# Mutating a minibinder against a Vibrio YagK/YfjJ protein

The target is a YagK/YfjJ domain-containing protein from the Vibrio harveyi group, possibly just one domain of it. The site combines a helical stretch rich in aromatics and arginines with neighboring strands and loops.

Target sequence: MNNQTTLHDADSFEGELYRGYQVDTEECHLSSSMLATLFSSYQSTLKRIPHCYVFRFRLRVPNDQRYQAKTLINQWFYRLCYYRQHEKINVIWKREVTGTGVVSYRFTMFFSVGSEVPMMTEQQTRKQLRKDIRRTWARTMSVNRSEVHHLCIFLNQPLLELNKADGDYEYRHRWLFYVLSRQAKSGSPYASETQSLIGSFISKSNQTNTRRKSQ

Starting binder, 65 residues: MRAVRRYVRRLRKRLGKKFKIFAQASTTSKEGGKRVVDVKLFIWDDDDDDSFKFIYMDVTLEVDD

Modelled complex:
Amino acid sequence: MNNQTTLHDADSFEGELYRGYQVDTEECHLSSSMLATLFSSYQSTLKRIPHCYVFRFRLRVPNDQRYQAKTLINQWFYRLCYYRQHEKINVIWKREVTGTGVVSYRFTMFFSVGSEVPMMTEQQTRKQLRKDIRRTWARTMSVNRSEVHHLCIFLNQPLLELNKADGDYEYRHRWLFYVLSRQAKSGSPYASETQSLIGSFISKSNQTNTRRKSQ
Amino acid sequence: MRAVRRYVRRLRKRLGKKFKIFAQASTTSKEGGKRVVDVKLFIWDDDDDDSFKFIYMDVTLEVDD
């Protein structure tokens, strides 16, 4: 009974492997264009930062500023990188809109594990990172601390560590892509908008020529 | 690979519906004349709060063929 024309849609991805990587199709079809952007950003990130921590969080954009959301997260990322100049930082972001029209960006942040920093526990690192994310978002939004607290959504999760030198790296980085692949879910009512739904930002440390795709 | 799929299916029954399992076969080899495959497993609660809290396991399975 199904009309197979959707199986030939140029943007519809069918299958369990994307370029040899398992992807999560359990609940929906994935977008080939979003998978391509996600995969490219992910591979570039792992090449740039072979030993990294990974952290996920969301930033909400107040409704009255939703039309400037992309510009605001770009400004936020610039400020965050200024506060954390000693690190290489890549983010992969997904633009999401709730049923009530609230714009939220889901971030997967990759940042370098530095040997120069004082030894901090994973918990201390995560706590400082949350503080930096929150205060830079507050400054970007021109809001006070109590207001920004509702705009930063931190999942109760540890930092994930990826180290290309580890023997289990091959399995860990493939598992993470499987987890991230859900962000390429098709069928969003906003998938046909002119705004990109998935993208990435890269810190400027010593990689000035890598900024051409951030727009 | 039938042996890996069967193992994952049994494991899922024991863990319940809320857990996700990611399995990747790494090698197929012979040990004492038997074919074996090494499988890396990631098991996690698909709850939004626990996406990076996972169990990582290494198992070796005999393959009949």

All structures and binding outcomes here are computed rather than measured. Each step mutates the reference, meaning the best design so far, and is compared with it. Mutations always refer to the binder.

## Asp46Gln

Binding-wise, the Asp46Gln variant is predicted to be essentially unchanged. In the binder's loop, Asp46 forms a salt bridge with target Arg182, which neutral Gln only grazes. That charge pair seems dispensable, and the reference stays.

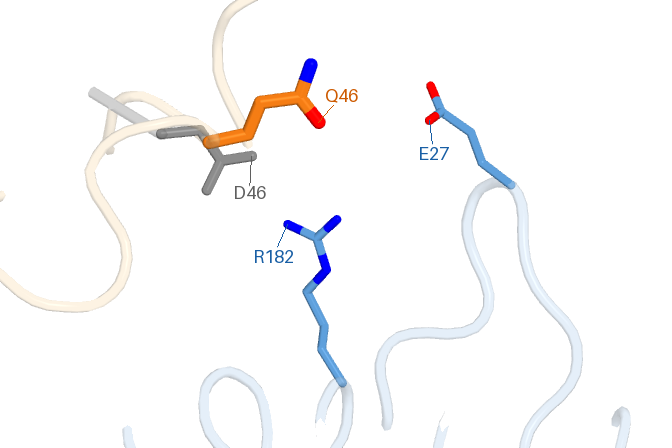
Asp46Gln near target Glu27 and Arg182, with the old side chain gray, the new one orange and target residues blue. The close-ups each come from a single predicted structure, whose polar contacts are dashed; a bond that most other predictions lack is treated as absent in the text.

## Lys20Leu + Asp48Gln + Tyr56Lys

This form is predicted to grip the target far less tightly, and cannot be placed reliably. Lys20, in the binder's first strand, had paired with target Asp24 and Glu26, which Leu cannot do. Binder Tyr56 had rested against target Asp168, while Asp48 had no stable partner. Lost salt bridges are a plausible cause, though not an isolated one.

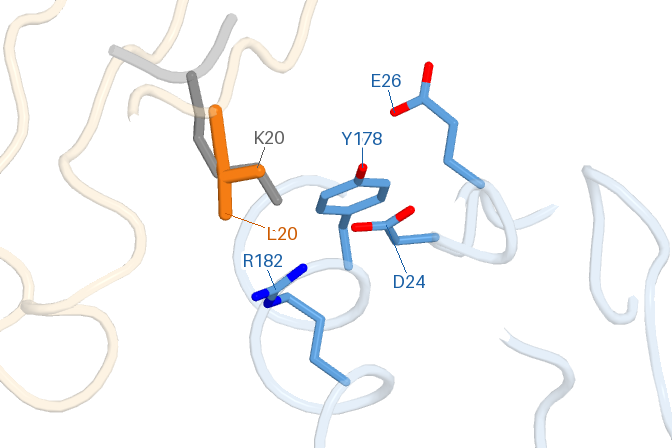
Lys20Leu with target Asp24, Glu26, Tyr178 and Arg182.

## Lys20Thr + Asp48Asn + Lys53Glu

With these mutations, the predicted result is a large impairment, again without a dependable pose. Binder Asp48 and Lys53 had contributed little contact, so suspicion falls on Thr20, short and uncharged beside two target acids. Both this step and the previous one also neutralize Asp48, however.

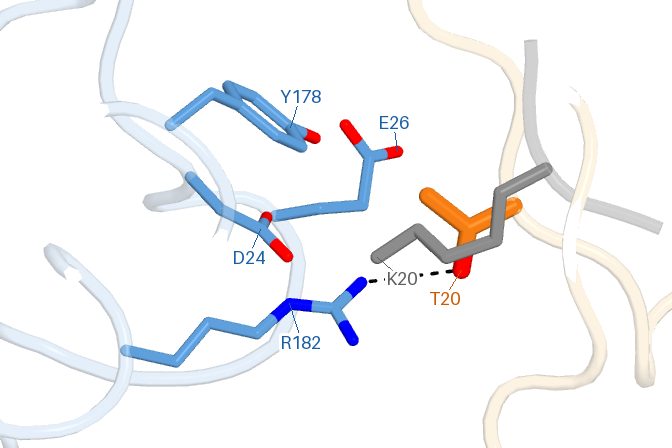
Lys20Thr with target Asp24, Glu26, Tyr178 and Arg182.

## Asp49Glu + Phe54Leu + Tyr56Pro

Predicted binding is impaired in this variant. Binder Glu49 gains a backbone hydrogen bond to target Arg56 and a salt bridge with Arg106, but approaches the like-charged Glu96. Binder Leu54 keeps target Trp175 and loses Leu160. Pro56 loses the contact with target Asp168 and, lacking a backbone NH, may disturb its own strand.

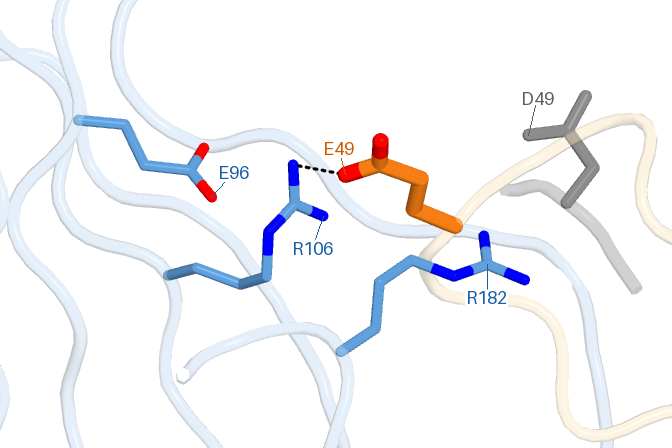
Asp49Glu with target Glu96, Arg106 and Arg182, the old binder overlaid on the new pose.

## Lys13Arg + Gln24His + Asp46Asn

This form is expected to hold the target more tightly, and becomes the reference. Binder Asn46 trades the salt bridge with target Arg182 for hydrogen bonds, one through its backbone. His24 lies against target Tyr171 as Gln did, perhaps fitting better as a ring. Helical Arg13 makes no lasting contact. No single mutation can take the credit.

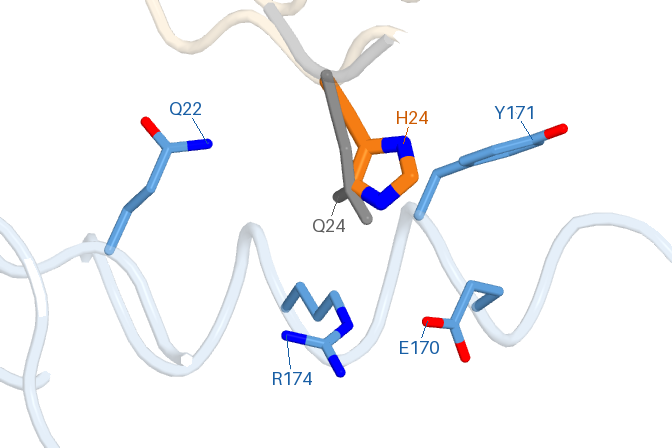
Gln24His with target Gln22, Glu170, Tyr171 and Arg174.

## Ser51Asn + Tyr56Leu

What follows from this pair is a predicted enhancement, and both are carried forward. Binder Ser51 only brushed the target, whereas Asn hydrogen-bonds to target Arg56 and touches Val179. Binder Tyr56 had no stable partner in the outgoing reference, but Leu settles against target Tyr171, a suitable hydrophobic surface. The binder's acidic loop also switches partners, with Asp48 pairing with target Arg182 and Asp49 with Arg58.

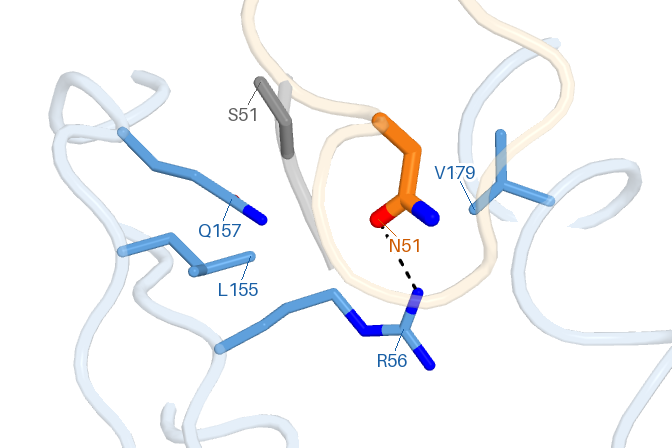
Ser51Asn with target Arg56, Leu155, Gln157 and Val179.

## Ala23Val + Leu56Gly

For binding, this variant is predicted to be severely impaired, with no trustworthy pose. Binder Ala23 had made a backbone hydrogen bond to target Gln22, which a branched Val might crowd. Gly56 removes the side chain that met target Tyr171 and may loosen its strand. Either could be responsible.

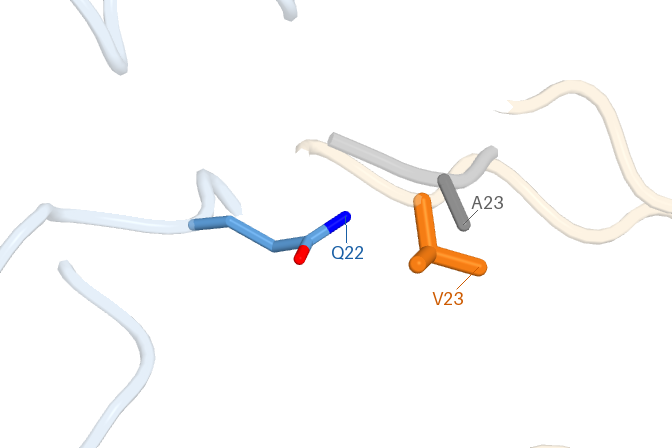
Ala23Val beside target Gln22.

## Lys20Tyr + Asp50Lys + Phe52Met

The modelled grip of this form is far weaker, and its placement is uncertain. The binder again gives up Lys20's salt bridges, while Lys50 puts a positive charge into a loop facing target arginines. Met52 replaces a ring nestled among target Val54, Arg56, Pro158, Leu160, Trp175 and Leu176. Their individual costs cannot be separated.

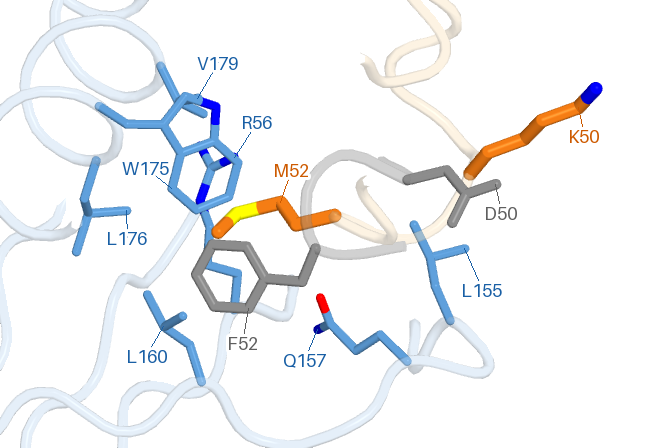
Phe52Met and Asp50Lys with target Arg56, Leu155, Gln157, Leu160, Trp175, Leu176 and Val179.

## Phe52Leu

Changing Phe52 alone to Leu enhances predicted binding and gives a new reference. Leu keeps target Val54, Arg56, Leu160 and Trp175, drops Pro158 and Leu176, and adds a backbone hydrogen bond to Gln157. Binder Asp48 now pairs with target Arg58 and touches Leu155. The smaller hydrophobe may let the loop seat better, so this pocket apparently needs no aromatic ring.

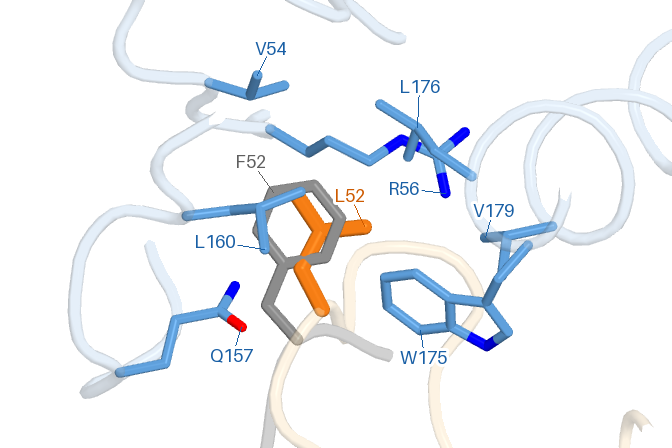
Phe52Leu with target Val54, Arg56, Gln157, Leu160, Trp175, Leu176 and Val179.

## Ile21Val + Ala25Pro + Phe54Tyr

Binding-wise, this variant is predicted to improve, and it takes over as the reference. Binder Tyr54 loses target Leu160 but stays against Trp175, and its hydroxyl allows a hydrogen bond to Arg172. In the binder's first strand, position 21 still just skims target Tyr178, and position 25 still has no stable partner. Binder Arg12 also gains a hydrogen bond to Tyr178. Tyr54 offers the most direct explanation, but is not tested alone.

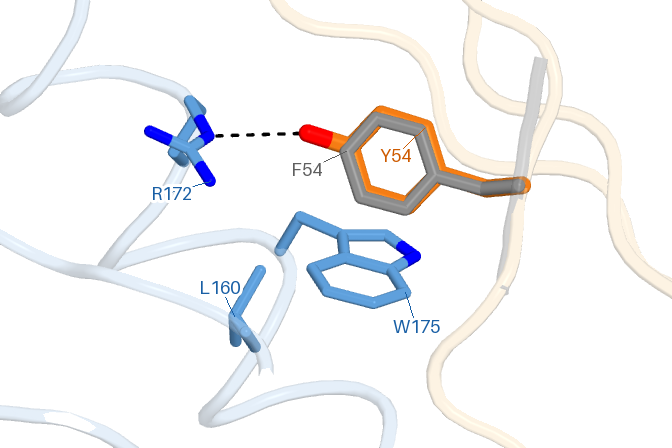
Phe54Tyr with target Leu160, Arg172 and Trp175.

## Trp44Phe

The Trp44Phe form is predicted to grip less tightly. From the binder's third strand, Phe reaches the same target residues as Trp: Trp175, Tyr178 and Val179. The larger indole probably covers them more fully. Binder Arg12 also loses its hydrogen bond to target Tyr178, suggesting a shift in the fit. Trp stays.

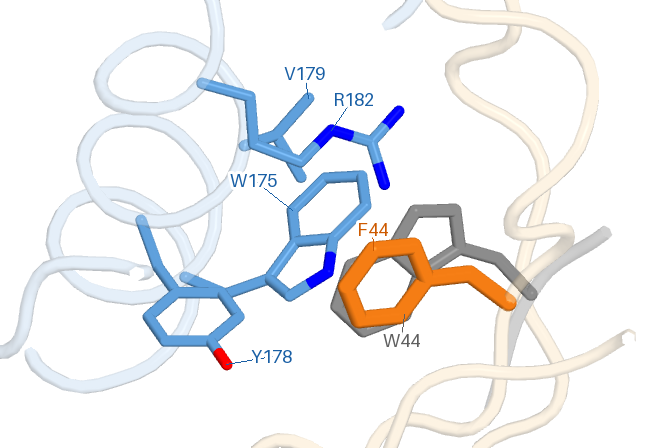
Trp44Phe with target Trp175, Tyr178, Val179 and Arg182.

## Ser29Gly

Ser29Gly has no net effect on predicted binding and is not kept. Neither residue engages the target steadily from this spot in the binder's second strand.

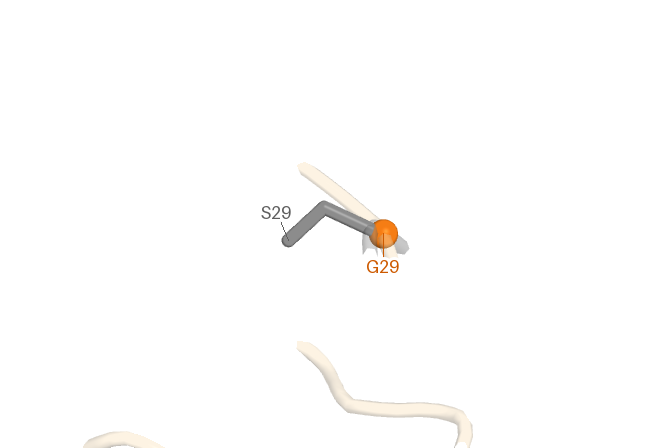
Ser29Gly, with no target residue near enough to draw.

## Arg5Lys + Ser29Gly + Lys53Thr

Computed binding is about the same for this variant, so the reference holds. Helical Lys5 forms a salt bridge with target Glu16, which Arg only grazed. Binder Thr53 leans on target Pro158, where Lys had skimmed Gln157, and Gly29 stays clear. The added contacts may be too peripheral to matter.

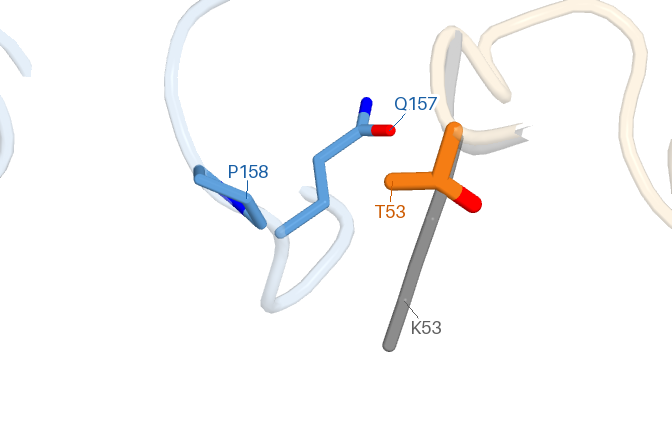
Lys53Thr with target Gln157 and Pro158.

## Arg5Lys + Phe19Tyr + Ser29Gly

This form is expected to grip about as tightly as the reference, and is not adopted. Binder Lys5 again pairs with target Glu16, while positions 19 and 29 have no stable partners before or after. An exposed salt bridge may barely repay the cost of displacing water.

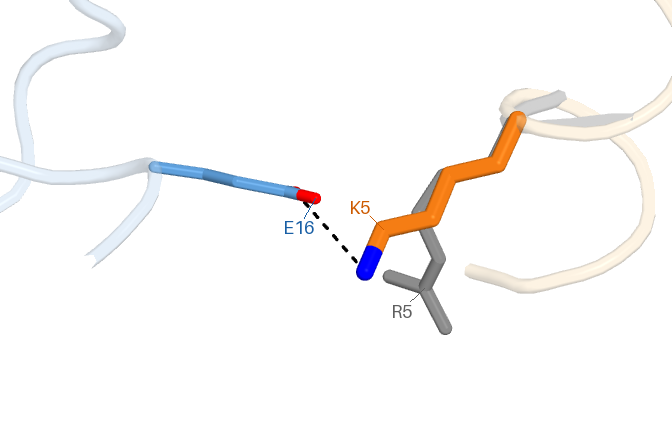
Arg5Lys beside target Glu16.

## Arg5His + Trp44Met + Asp49Tyr

These mutations bring a predicted impairment. Binder Met44 keeps target Trp175 and Tyr178 but loses Val179. Tyr49 gives up the salt bridge with target Arg182, although it lies along Arg106, Arg182 and Gln183 and hydrogen-bonds to the Gln183 backbone. His5 has no lasting contact. As with Trp44Phe, binder Arg12 loses its hydrogen bond to target Tyr178, so shrinking position 44 probably contributes.

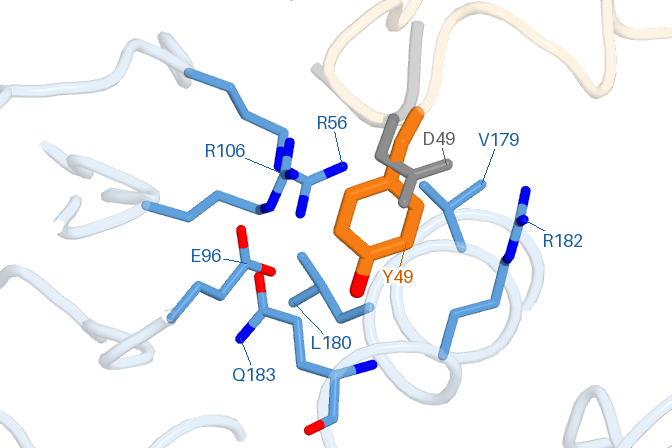
Asp49Tyr with target Arg56, Glu96, Arg106, Val179, Leu180, Arg182 and Gln183.

## The overall best design

The best design is the reference established by Ile21Val + Ala25Pro + Phe54Tyr, which also carries Lys13Arg, Gln24His, Asp46Asn, Ser51Asn, Phe52Leu and Tyr56Leu. It is predicted to bind far better than the start, with a confidently modelled interface.

Final sequence: MRAVRRYVRRLRRRLGKKFKVFAHPSTTSKEGGKRVVDVKLFIWDNDDDDNLKYILMDVTLEVDD

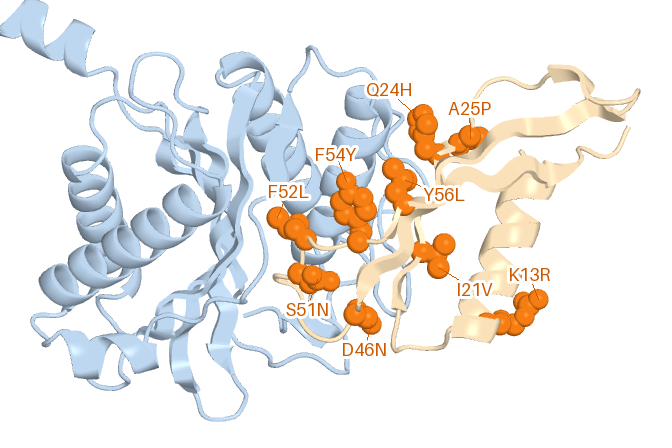
The final complex, with the target pale blue, the binder pale orange and side chains that differ from the start as orange spheres.

## What this target wants

The predictions favor hydrophobic and aromatic cover over the target helix bearing Tyr171, Trp175 and Tyr178. Binder Phe22, Phe42 and Trp44 supply much of it, with His24, Lys40 and Leu56 around Tyr171. Single mutations support the large Trp at position 44 and the compact Leu at 52. Tyr54, which can both touch target Trp175 and hydrogen-bond to Arg172, is favored on less direct evidence.

Around that core, the models favor complementary charge. Binder Lys20 meets target Asp24 and Glu26, with Arg12 also reaching Glu26. Binder Asp48, Asp49 and Asp50 face target Arg58, Arg106 and Arg182, while neutral Asn46 and Asn51 supply hydrogen bonds.

The predictions argue against shrinking Trp44. Combinations that replace Lys20, remove acids from positions 48 to 50, enlarge Ala23, or put Lys, Pro or Gly at 56 also fare poorly, though none of those mutations is isolated. A salt bridge to target Glu16 brings no evident gain in predicted binding.